# Nanobody substitutions against a PilZ domain-containing protein

The target was a PilZ domain-containing protein from Croceicoccus.

Target sequence: MHALLQRKRPSAQARPRRYATAVGLTIPANLRPSGGRGFSTVVHDFSIGGFSGTAAEPLREGTLCWLYVPGIEPLACEVIWWRDNAVGCAFHDLLDFGTYETIVAGCRIPARL

Starting nanobody (VHH), numbered sequentially along the chain: QVQLQESGGGLVQAGGSLRLSCAASGSITRGDLMGWYRQAPGKQRELLASIIGDDFINYADSVKDRFTISRDNAKNTVYLQINSLKPEDTAVYYCNSVKFRGFRGPDSYWGQGTQVTVSS

Modelled complex:
């Protein structure tokens, strides 16, 4: 219980850059800035340390957000950059690999051919 | 490197239609975010429509009933169909491509733009 209530915010410079990234996968999700209204996002380049995705409205660097992926508890994150309809966010806590694999596997849609 | 070239603009009467094309050269993939923007004189550039792959499409509320984004992967080209044009749609229309790189920051590329002028 107590470990689930504690969050650490890793710095962008401390985030591992060798974590697995889901290449060629597109994850529909909702991103909600803290104190603001959520919006639909399409997440790309998803890793245990963070992600990038679509964001039509500007988001200020350092904005705290929640990422909502269907079937997963909300994921706390922080905006690292916003540029040209896209946003990059880092997770407050690195995702455990089981959560990462669940998200990646659950968001794939089999091709008909 | 990615180069984008818009075409299909021109002078059109109000109520008319145009199909804008954005031909891409270089490494564009289905996972890249492709977008159409416009900028009228004295205004900020505004996002009109965007697409990732074939299925993930977004429209600005101001145009969602009149504009349609699509792509032809064989031709490496993205289209914007713009219907029921009004004088206030007069602007330079730009194509944009964003390559995602996780939370490191994107690579973003812009075309030179194509002028659309709508006469009353």
């Amino acid at each position: 219980m107590h470990a689930l209530l504690q969050r650490k915010r890793p710095s962008a410079q401390a985030r591992p850059r060798r974590y697995a990234t889901a290449v060629g996968l597109t994850i529909p999700a909702n991103l909600r800035p803290s104190g603001g209204r959520g919006f639909s996002t399409v997440v790309h380049d998803f890793s245990i340390g963070g992600f990038s995705g679509t964001a039509a409205e500007p988001l200020r660097e350092g904005t705290l957000c929640w990422l909502y992926v269907p079937g997963i508890e909300p994921l706390a994150c922080e905006v690292i950059w916003w540029r040209d309809n896209a946003v990059g966010c880092a997770f407050h806590d690195l995702l455990d690999f089981g959560t990462y694999e669940t998200i990646v596997a659950g968001c794939r849609i089999p091709a008909r051919l | 490197q990615v180069q984008l070239q818009e075409s299909g603009g021109g002078l059109v009467q109000a109520g008319g239609s145009l199909r804008l094309s954005c031909a891409a050269s270089g490494s564009i993939t289905r996972g890249d975010l492709m977008g159409w923007y416009r900028q009228a004189p004295g205004k900020q550039r505004e996002l009109l429509a965007s697409i990732i792959g074939d299925d993930f499409i977004n429209y600005a509320d101001s145009v969602k009933d009149r504009f349609t984004i699509s792509r032809d992967n064989a031709k490496n080209t993205v289209y914007l169909q713009i219907n029921s044009l009004k004088p206030e749609d007069t602007a330079v229309y730009y194509c944009n491509s964003v390559k995602f790189r996780g939370f490191r920051g994107p690579d973003s590329y812009w075309g030179q733009g194509t002028q659309v002028t709508v006469s009353s």

Every structure and outcome here came from prediction, and none was measured.

## F56Y/F100S

The variant F56Y/F100S scored about level with the starting design, which remained the incumbent. In CDR2, Y56 lay against target T26, P28 and V42 just as F56 had. In CDR3, F100 had covered target H44, S52, G53 and A86, whereas the small, polar S100 made a hydrogen bond to target S52 instead.

Binder V98 and S108 gained contact with target A86 and R83, respectively, while binder F103 lost its backbone hydrogen bond to target W81 and its contact with target G88 and C89. The gains and losses may have roughly cancelled.

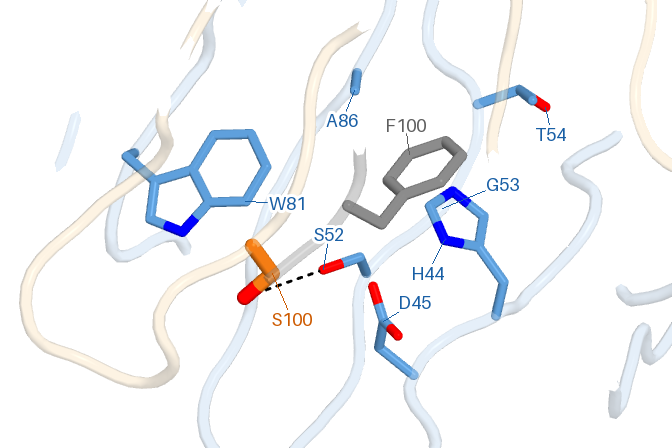
F100S near target H44, S52, G53 and A86, with the old side chain in gray, the new one in orange and target residues in blue. Only one of the repeated predictions is pictured each time, with dashes for its possible hydrogen bonds; the description keeps to bonds found in a majority of the models.

## R101G/P106D

With R101G/P106D, both in CDR3, the modelled interface deteriorated sharply, and the nanobody could not be placed reliably. Binder R101 had only grazed target D45 and S52, but binder P106 had rested against target W81 and R83.

Proline offers a compact nonpolar ring to a tryptophan and also restricts the backbone. Aspartate does neither, and glycine adds flexibility, so the pair may have loosened the loop. Their separate effects could not be distinguished.

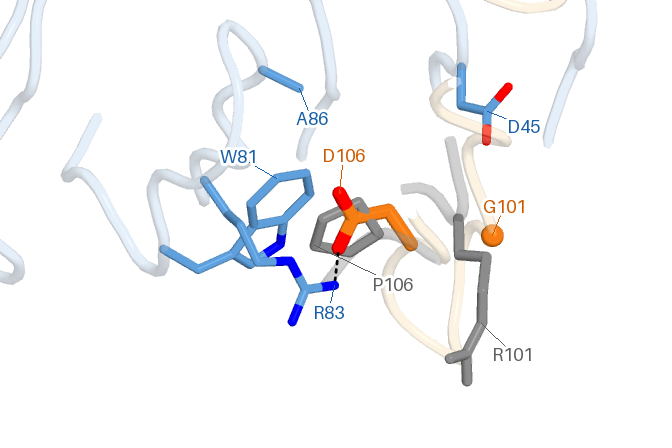
R101G/P106D with target D45, W81, R83 and A86.

## L33Y/F103L

L33Y/F103L underperformed the incumbent in silico and gave no dependable pose. In CDR1, L33 had lain against target T54 and N85. In CDR3, F103 had contacted target G49, G50, G88 and C89, with its backbone hydrogen-bonded to target W81. Tyrosine might have crowded the first site, or leucine might have fitted the second poorly, but neither possibility was tested alone.

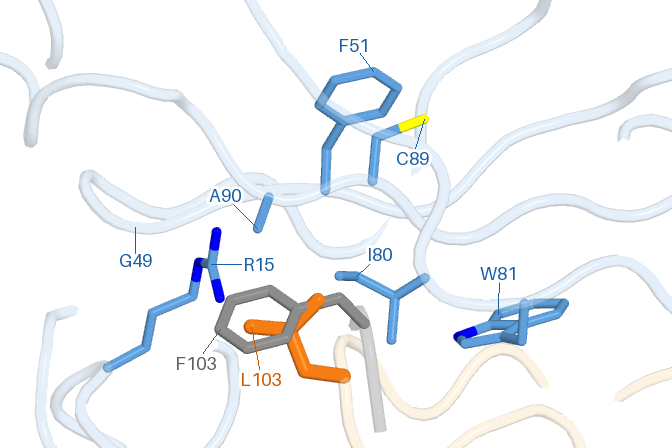
F103L laid onto the earlier design's pose, near target G49, I80, W81 and C89.

## P106M

On its own, the CDR3 substitution P106M was predicted to be highly damaging. The proline's contact with target W81 and R83 gave way to a model with no trustworthy binding position. Methionine is also nonpolar, so hydrophobicity alone was evidently insufficient. The site probably depended on proline's compact shape, its hold on the backbone, or both.

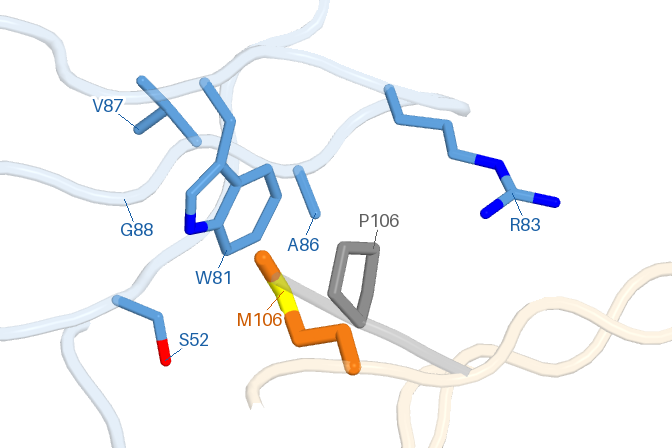
P106M laid onto the earlier design's pose, near target W81, R83 and A86.

## G31L/F100L

G31L/F100L scored above the starting design and became the incumbent. In CDR1, G31 had scarcely reached target H44, whereas L31 contacted both H44 and the target loop residue G24. In CDR3, L100 still covered target H44, S52 and G53, although it no longer reached A86.

The backbone of binder G102 gained hydrogen bonds to target S52 and W81, and binder F103 exchanged contact with target G88 for I80. A leucine filling space left empty by glycine was a plausible source of the gain, but the two substitutions were not separated.

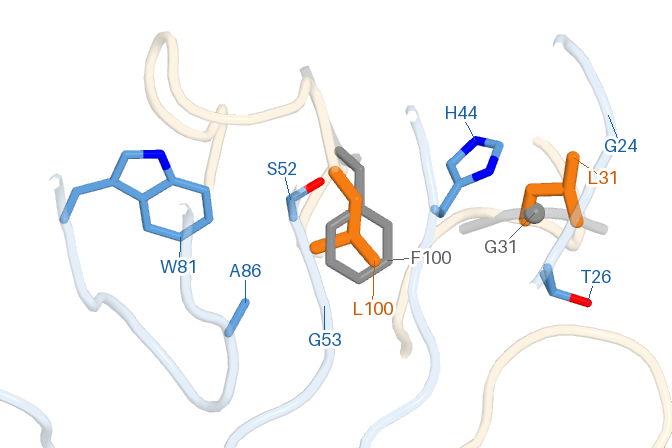
G31L/F100L with target G24, H44, S52, G53 and A86.

## F103I

The modelled interface improved with F103I, which was carried forward. In the incumbent, this CDR3 phenylalanine had contacted target R15, G49, G50, I80, C89 and A90, and its backbone had hydrogen-bonded to target W81. Isoleucine retained only I80 and A90.

This loss of contacts did not explain the better outcome. Isoleucine branches close to the backbone and may have favored a suitable loop shape while still meeting nonpolar partners.

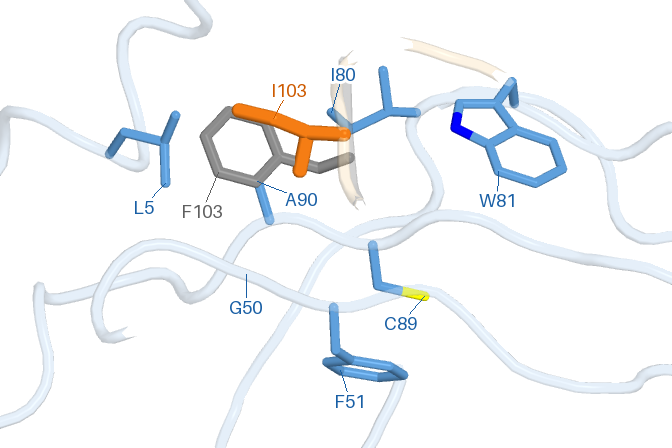
F103I near target G50, I80, W81, C89 and A90.

## L33M/G102S

L33M/G102S fell far below the incumbent, with no convincing placement on the target. Binder L33 had contacted target T54 and N85, while G102 in CDR3 had made backbone hydrogen bonds to target D45, S52 and W81.

Glycine lets a backbone approach closely and adopt angles that other residues resist, so even serine could have disturbed those bonds. The more flexible methionine at position 33 may also have contributed.

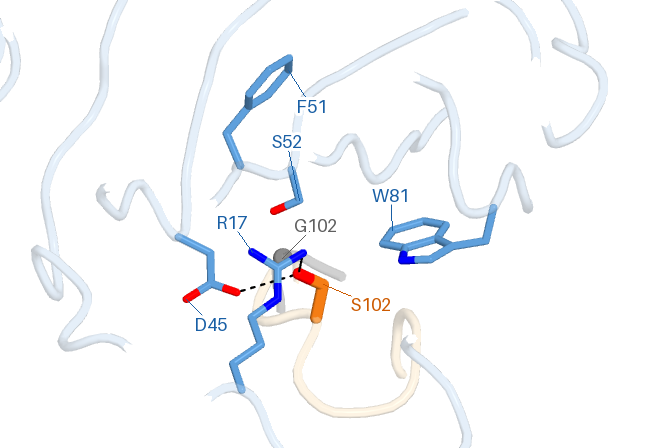
G102S near target D45, S52 and W81.

## I103F/P106A

The CDR3 pair I103F/P106A underperformed by a wide margin in silico. Where I103 had contacted target I80 and A90, the restored phenylalanine also reached target Y19, G49, G50 and C89, and its backbone hydrogen-bonded to target F51 and W81. Binder A106 still touched target W81 but lost the proline's contact with R83. Binder R101 lost a backbone hydrogen bond to target S52.

Broader contact at position 103 thus did not ensure a better design. The variant differed from the earlier G31L/F100L incumbent only by P106A, which cast suspicion on the missing proline, although reversing F103I probably cost something too.

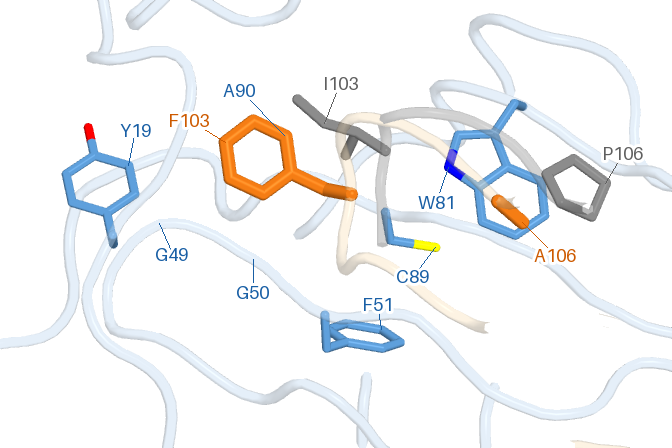
I103F/P106A with target Y19, G50, F51, W81 and C89.

## S50A/N96G

For S50A/N96G the prediction was severely unfavorable, and the pose became uncertain. In CDR2, S50 had hydrogen-bonded to target N85, which alanine's side chain cannot do. At the base of CDR3, N96 had only brushed target D84. Losing the hydroxyl may have mattered, or glycine may have weakened the support for CDR3.

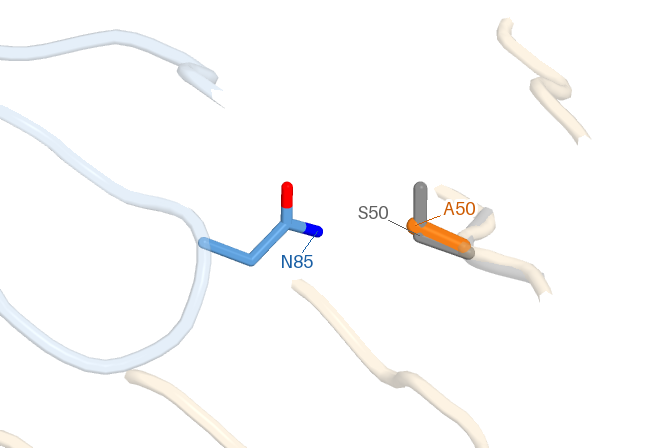
S50A laid onto the earlier design's pose, beside target N85.

## G102Y/G105A

Replacing two CDR3 glycines in G102Y/G105A was predicted to be very damaging and left the binding position unresolved. Binder G102 had supplied backbone hydrogen bonds to target D45, S52 and W81, while G105 had been at the edge of contact with W81. Together with the serine variant, this suggested little room for a side chain at position 102, though both tests included a second substitution.

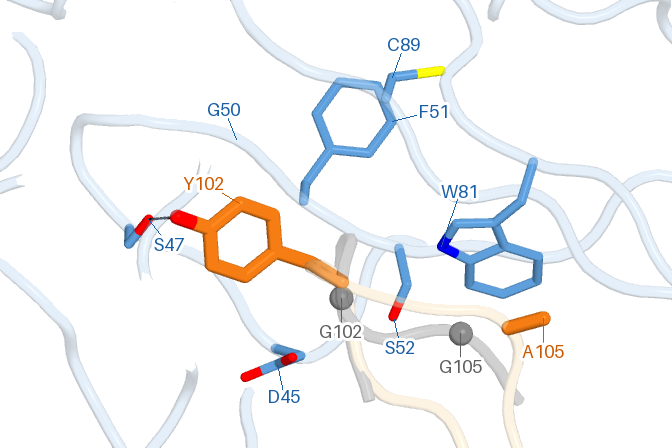
G102Y/G105A with target D45, S52 and W81.

## L100F/G105S

L100F/G105S, both in CDR3, outperformed the incumbent in silico and replaced it. The restored F100 kept the leucine's contact with target H44, S52 and G53 and reached A86 again. S105 rested against target W81, which glycine had hardly touched.

Binder L31 traded its packing against target H44 for a backbone hydrogen bond to it, and binder I103 gained target G50 and F51. Backbone hydrogen bonds from binder R101 to target S52 and from binder G102 to target W81 disappeared. Fuller coverage of the target's strands may have outweighed these losses, but neither substitution could be credited alone.

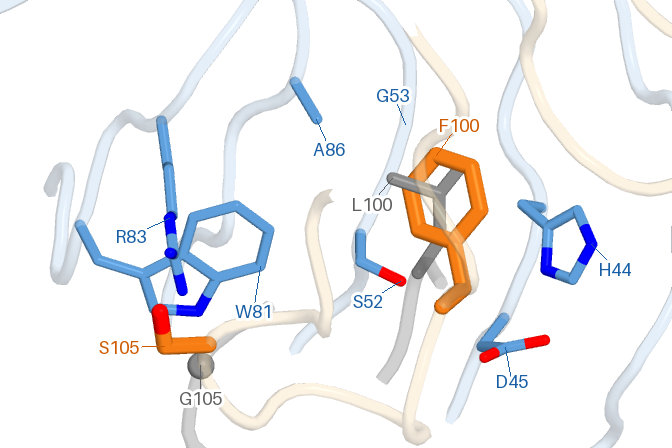
L100F/G105S with target H44, S52, G53, W81 and A86.

## S105G/P106A

The modelled interface deteriorated greatly with S105G/P106A in CDR3. Binder G105 largely lost the serine's contact with target W81. Binder A106 retained contact with W81 and a backbone hydrogen bond to target R83, but no longer lay against R83 as proline had.

Further away, binder Y37 and V98 lost their interactions with target D84, and binder G102 lost its backbone hydrogen bond to target D45. Earlier incumbents had carried G105, whereas every replacement of P106 had fared badly, making the proline the likelier cause.

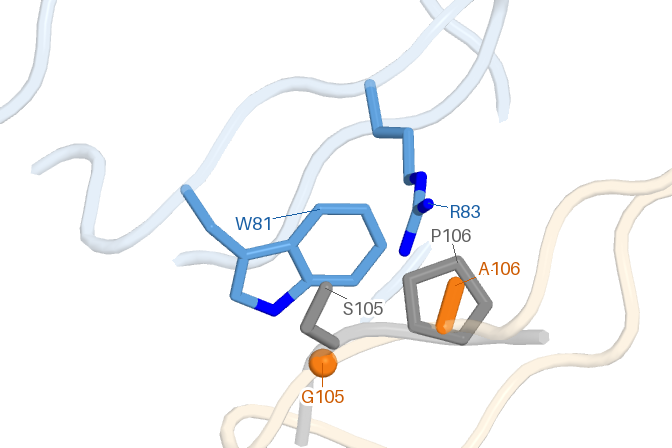
S105G/P106A beside target W81 and R83.

## F100D

The single CDR3 substitution F100D scored far below the incumbent and yielded no credible pose. It removed the ring that had covered target H44, S52, G53 and A86. Burying a carboxylate there would probably be costly, particularly near the target's own negatively charged D45.

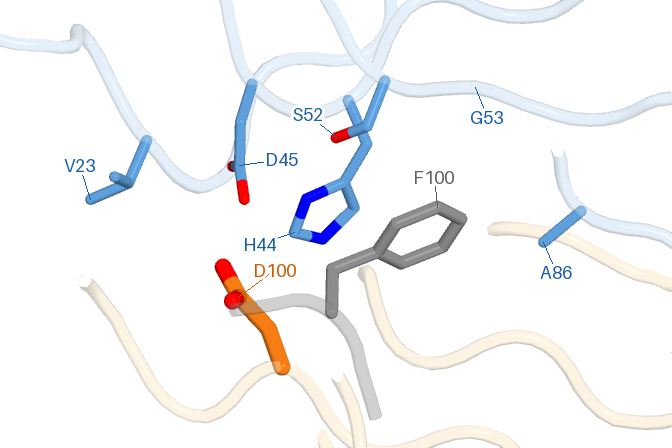
F100D laid onto the earlier design's pose, near target H44, D45, S52 and G53.

## L33P/S50T

L33P/S50T was predicted to be strongly damaging. Binder P33 kept only marginal contact with target T54 and N85, where leucine had fitted closely. Binder T50 pressed against target N85, which S50 had only skimmed in this incumbent, and binder F100 gained target W81.

However, framework Y37 lost its hydrogen bond to the backbone of target D84, framework L47 left target N85, and binder F56 left target T26. Proline's shorter reach and backbone restriction may have shifted this face of the nanobody, though threonine's part was unknown.

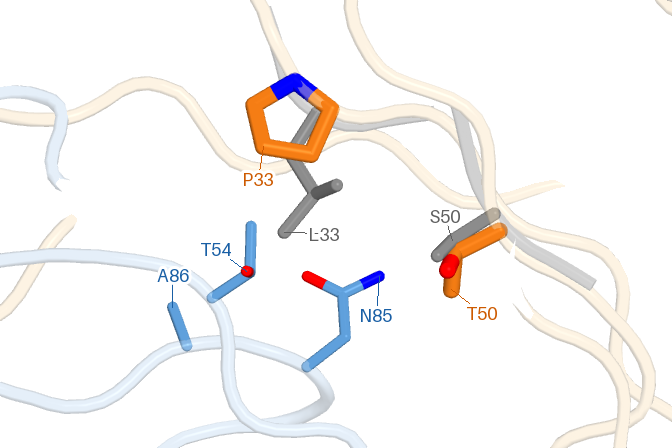
L33P/S50T with target T54, N85 and A86.

## F100S

Made alone, F100S underperformed the incumbent heavily in silico. Binder S100 hydrogen-bonded to target H44 and S52 and touched W81, in place of the ring's broad cover over H44, S52, G53 and A86. Binder L33 and V98 gained target A86, and binder G102 regained its backbone hydrogen bond to target W81. Meanwhile, binder L31 lost its bond to target H44, and binder Y37 and V98 lost target D84.

Serine had been tolerated alongside F56Y in the starting design, so its effect apparently depended on context. The later interface may have relied more on the ring to keep neighboring contacts aligned.

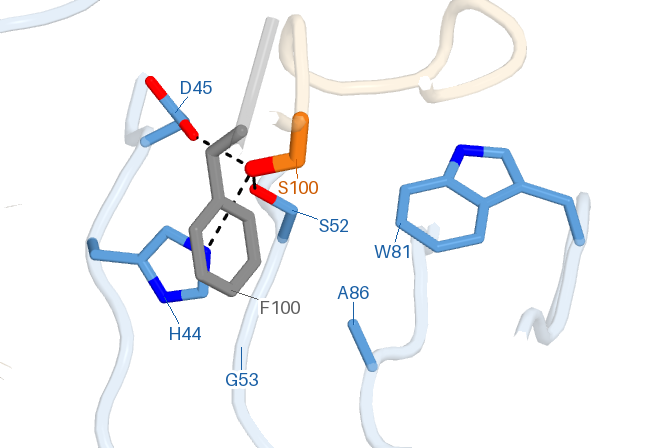
F100S near target H44, S52, G53, W81 and A86.

## L33I/F56L

L33I/F56L scored below the incumbent. Binder I33 preserved the leucine's contacts with target T54 and N85. Binder L56 kept target T26 and V42 but lost P28, which both phenylalanine and tyrosine had reached. Binder V98 also lost target D84, and binder I103 lost target G50. Aromatic rings often stack well on proline, which might explain the decline, but isoleucine could have contributed.

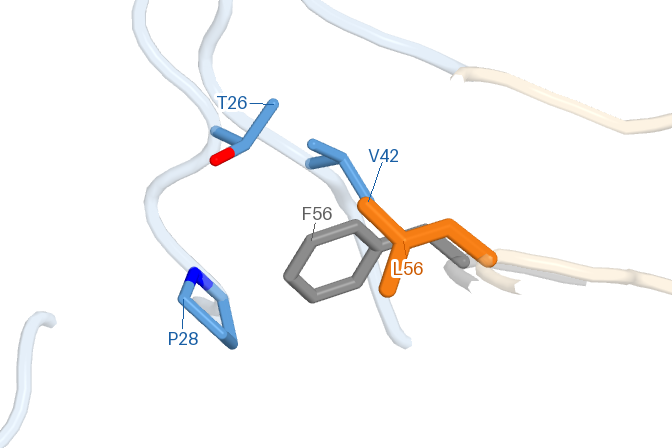
F56L with target T26, P28 and V42.

## The final design

The best design was the incumbent established by L100F/G105S. It carried G31L, F103I and G105S relative to the start, with position 100 back at phenylalanine. It scored far above the starting design, and its interface was predicted with confidence.

Final sequence: QVQLQESGGGLVQAGGSLRLSCAASGSITRLDLMGWYRQAPGKQRELLASIIGDDFINYADSVKDRFTISRDNAKNTVYLQINSLKPEDTAVYYCNSVKFRGIRSPDSYWGQGTQVTVSS

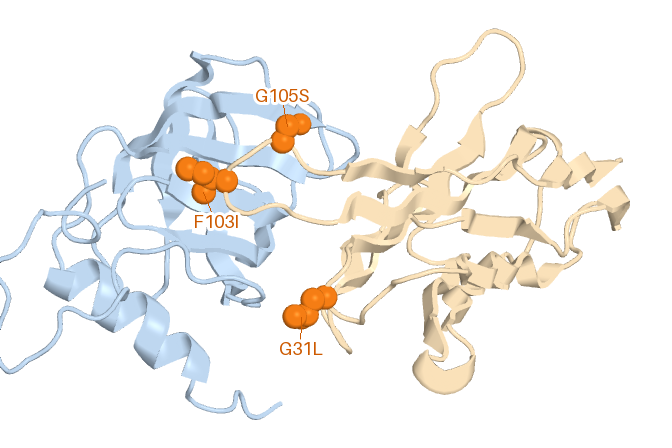
The whole final complex, with the target in pale blue, the binder in pale orange and side chains that differ from the start as orange spheres.

## What the predictions favored against this target

CDR3 carried much of the modelled interface. The predictions favored a large nonpolar side chain at binder position 100, over target H44, S52, G53 and A86, and glycine at 102, with its backbone bonded to target D45 and S52. They preferred isoleucine to phenylalanine at 103, finally seated against target G50 and F51, and proline at 106, against target W81 and R83. Serine at 105 added contact with W81, though its benefit was never isolated.

Around this core, the favored design had binder L31 at target G24 and H44, binder L33 at target T54 and N85, and an aromatic residue at binder position 56 over target T26, P28 and V42. Binder Y37, V98, S108 and W110 surrounded target D84, binder L47 met target A56 and N85, and binder I52 met target V42 and H44.

The clearest things to avoid were replacing binder P106 and putting aspartate or, in the refined interface, serine at position 100. Changes at binder positions 33, 50 and 102 also fared poorly, but only ever in pairs. Overall, the predictions appeared to favor a well-shaped CDR3 with closely fitting nonpolar side chains, and extra contacts alone did not guarantee a better design.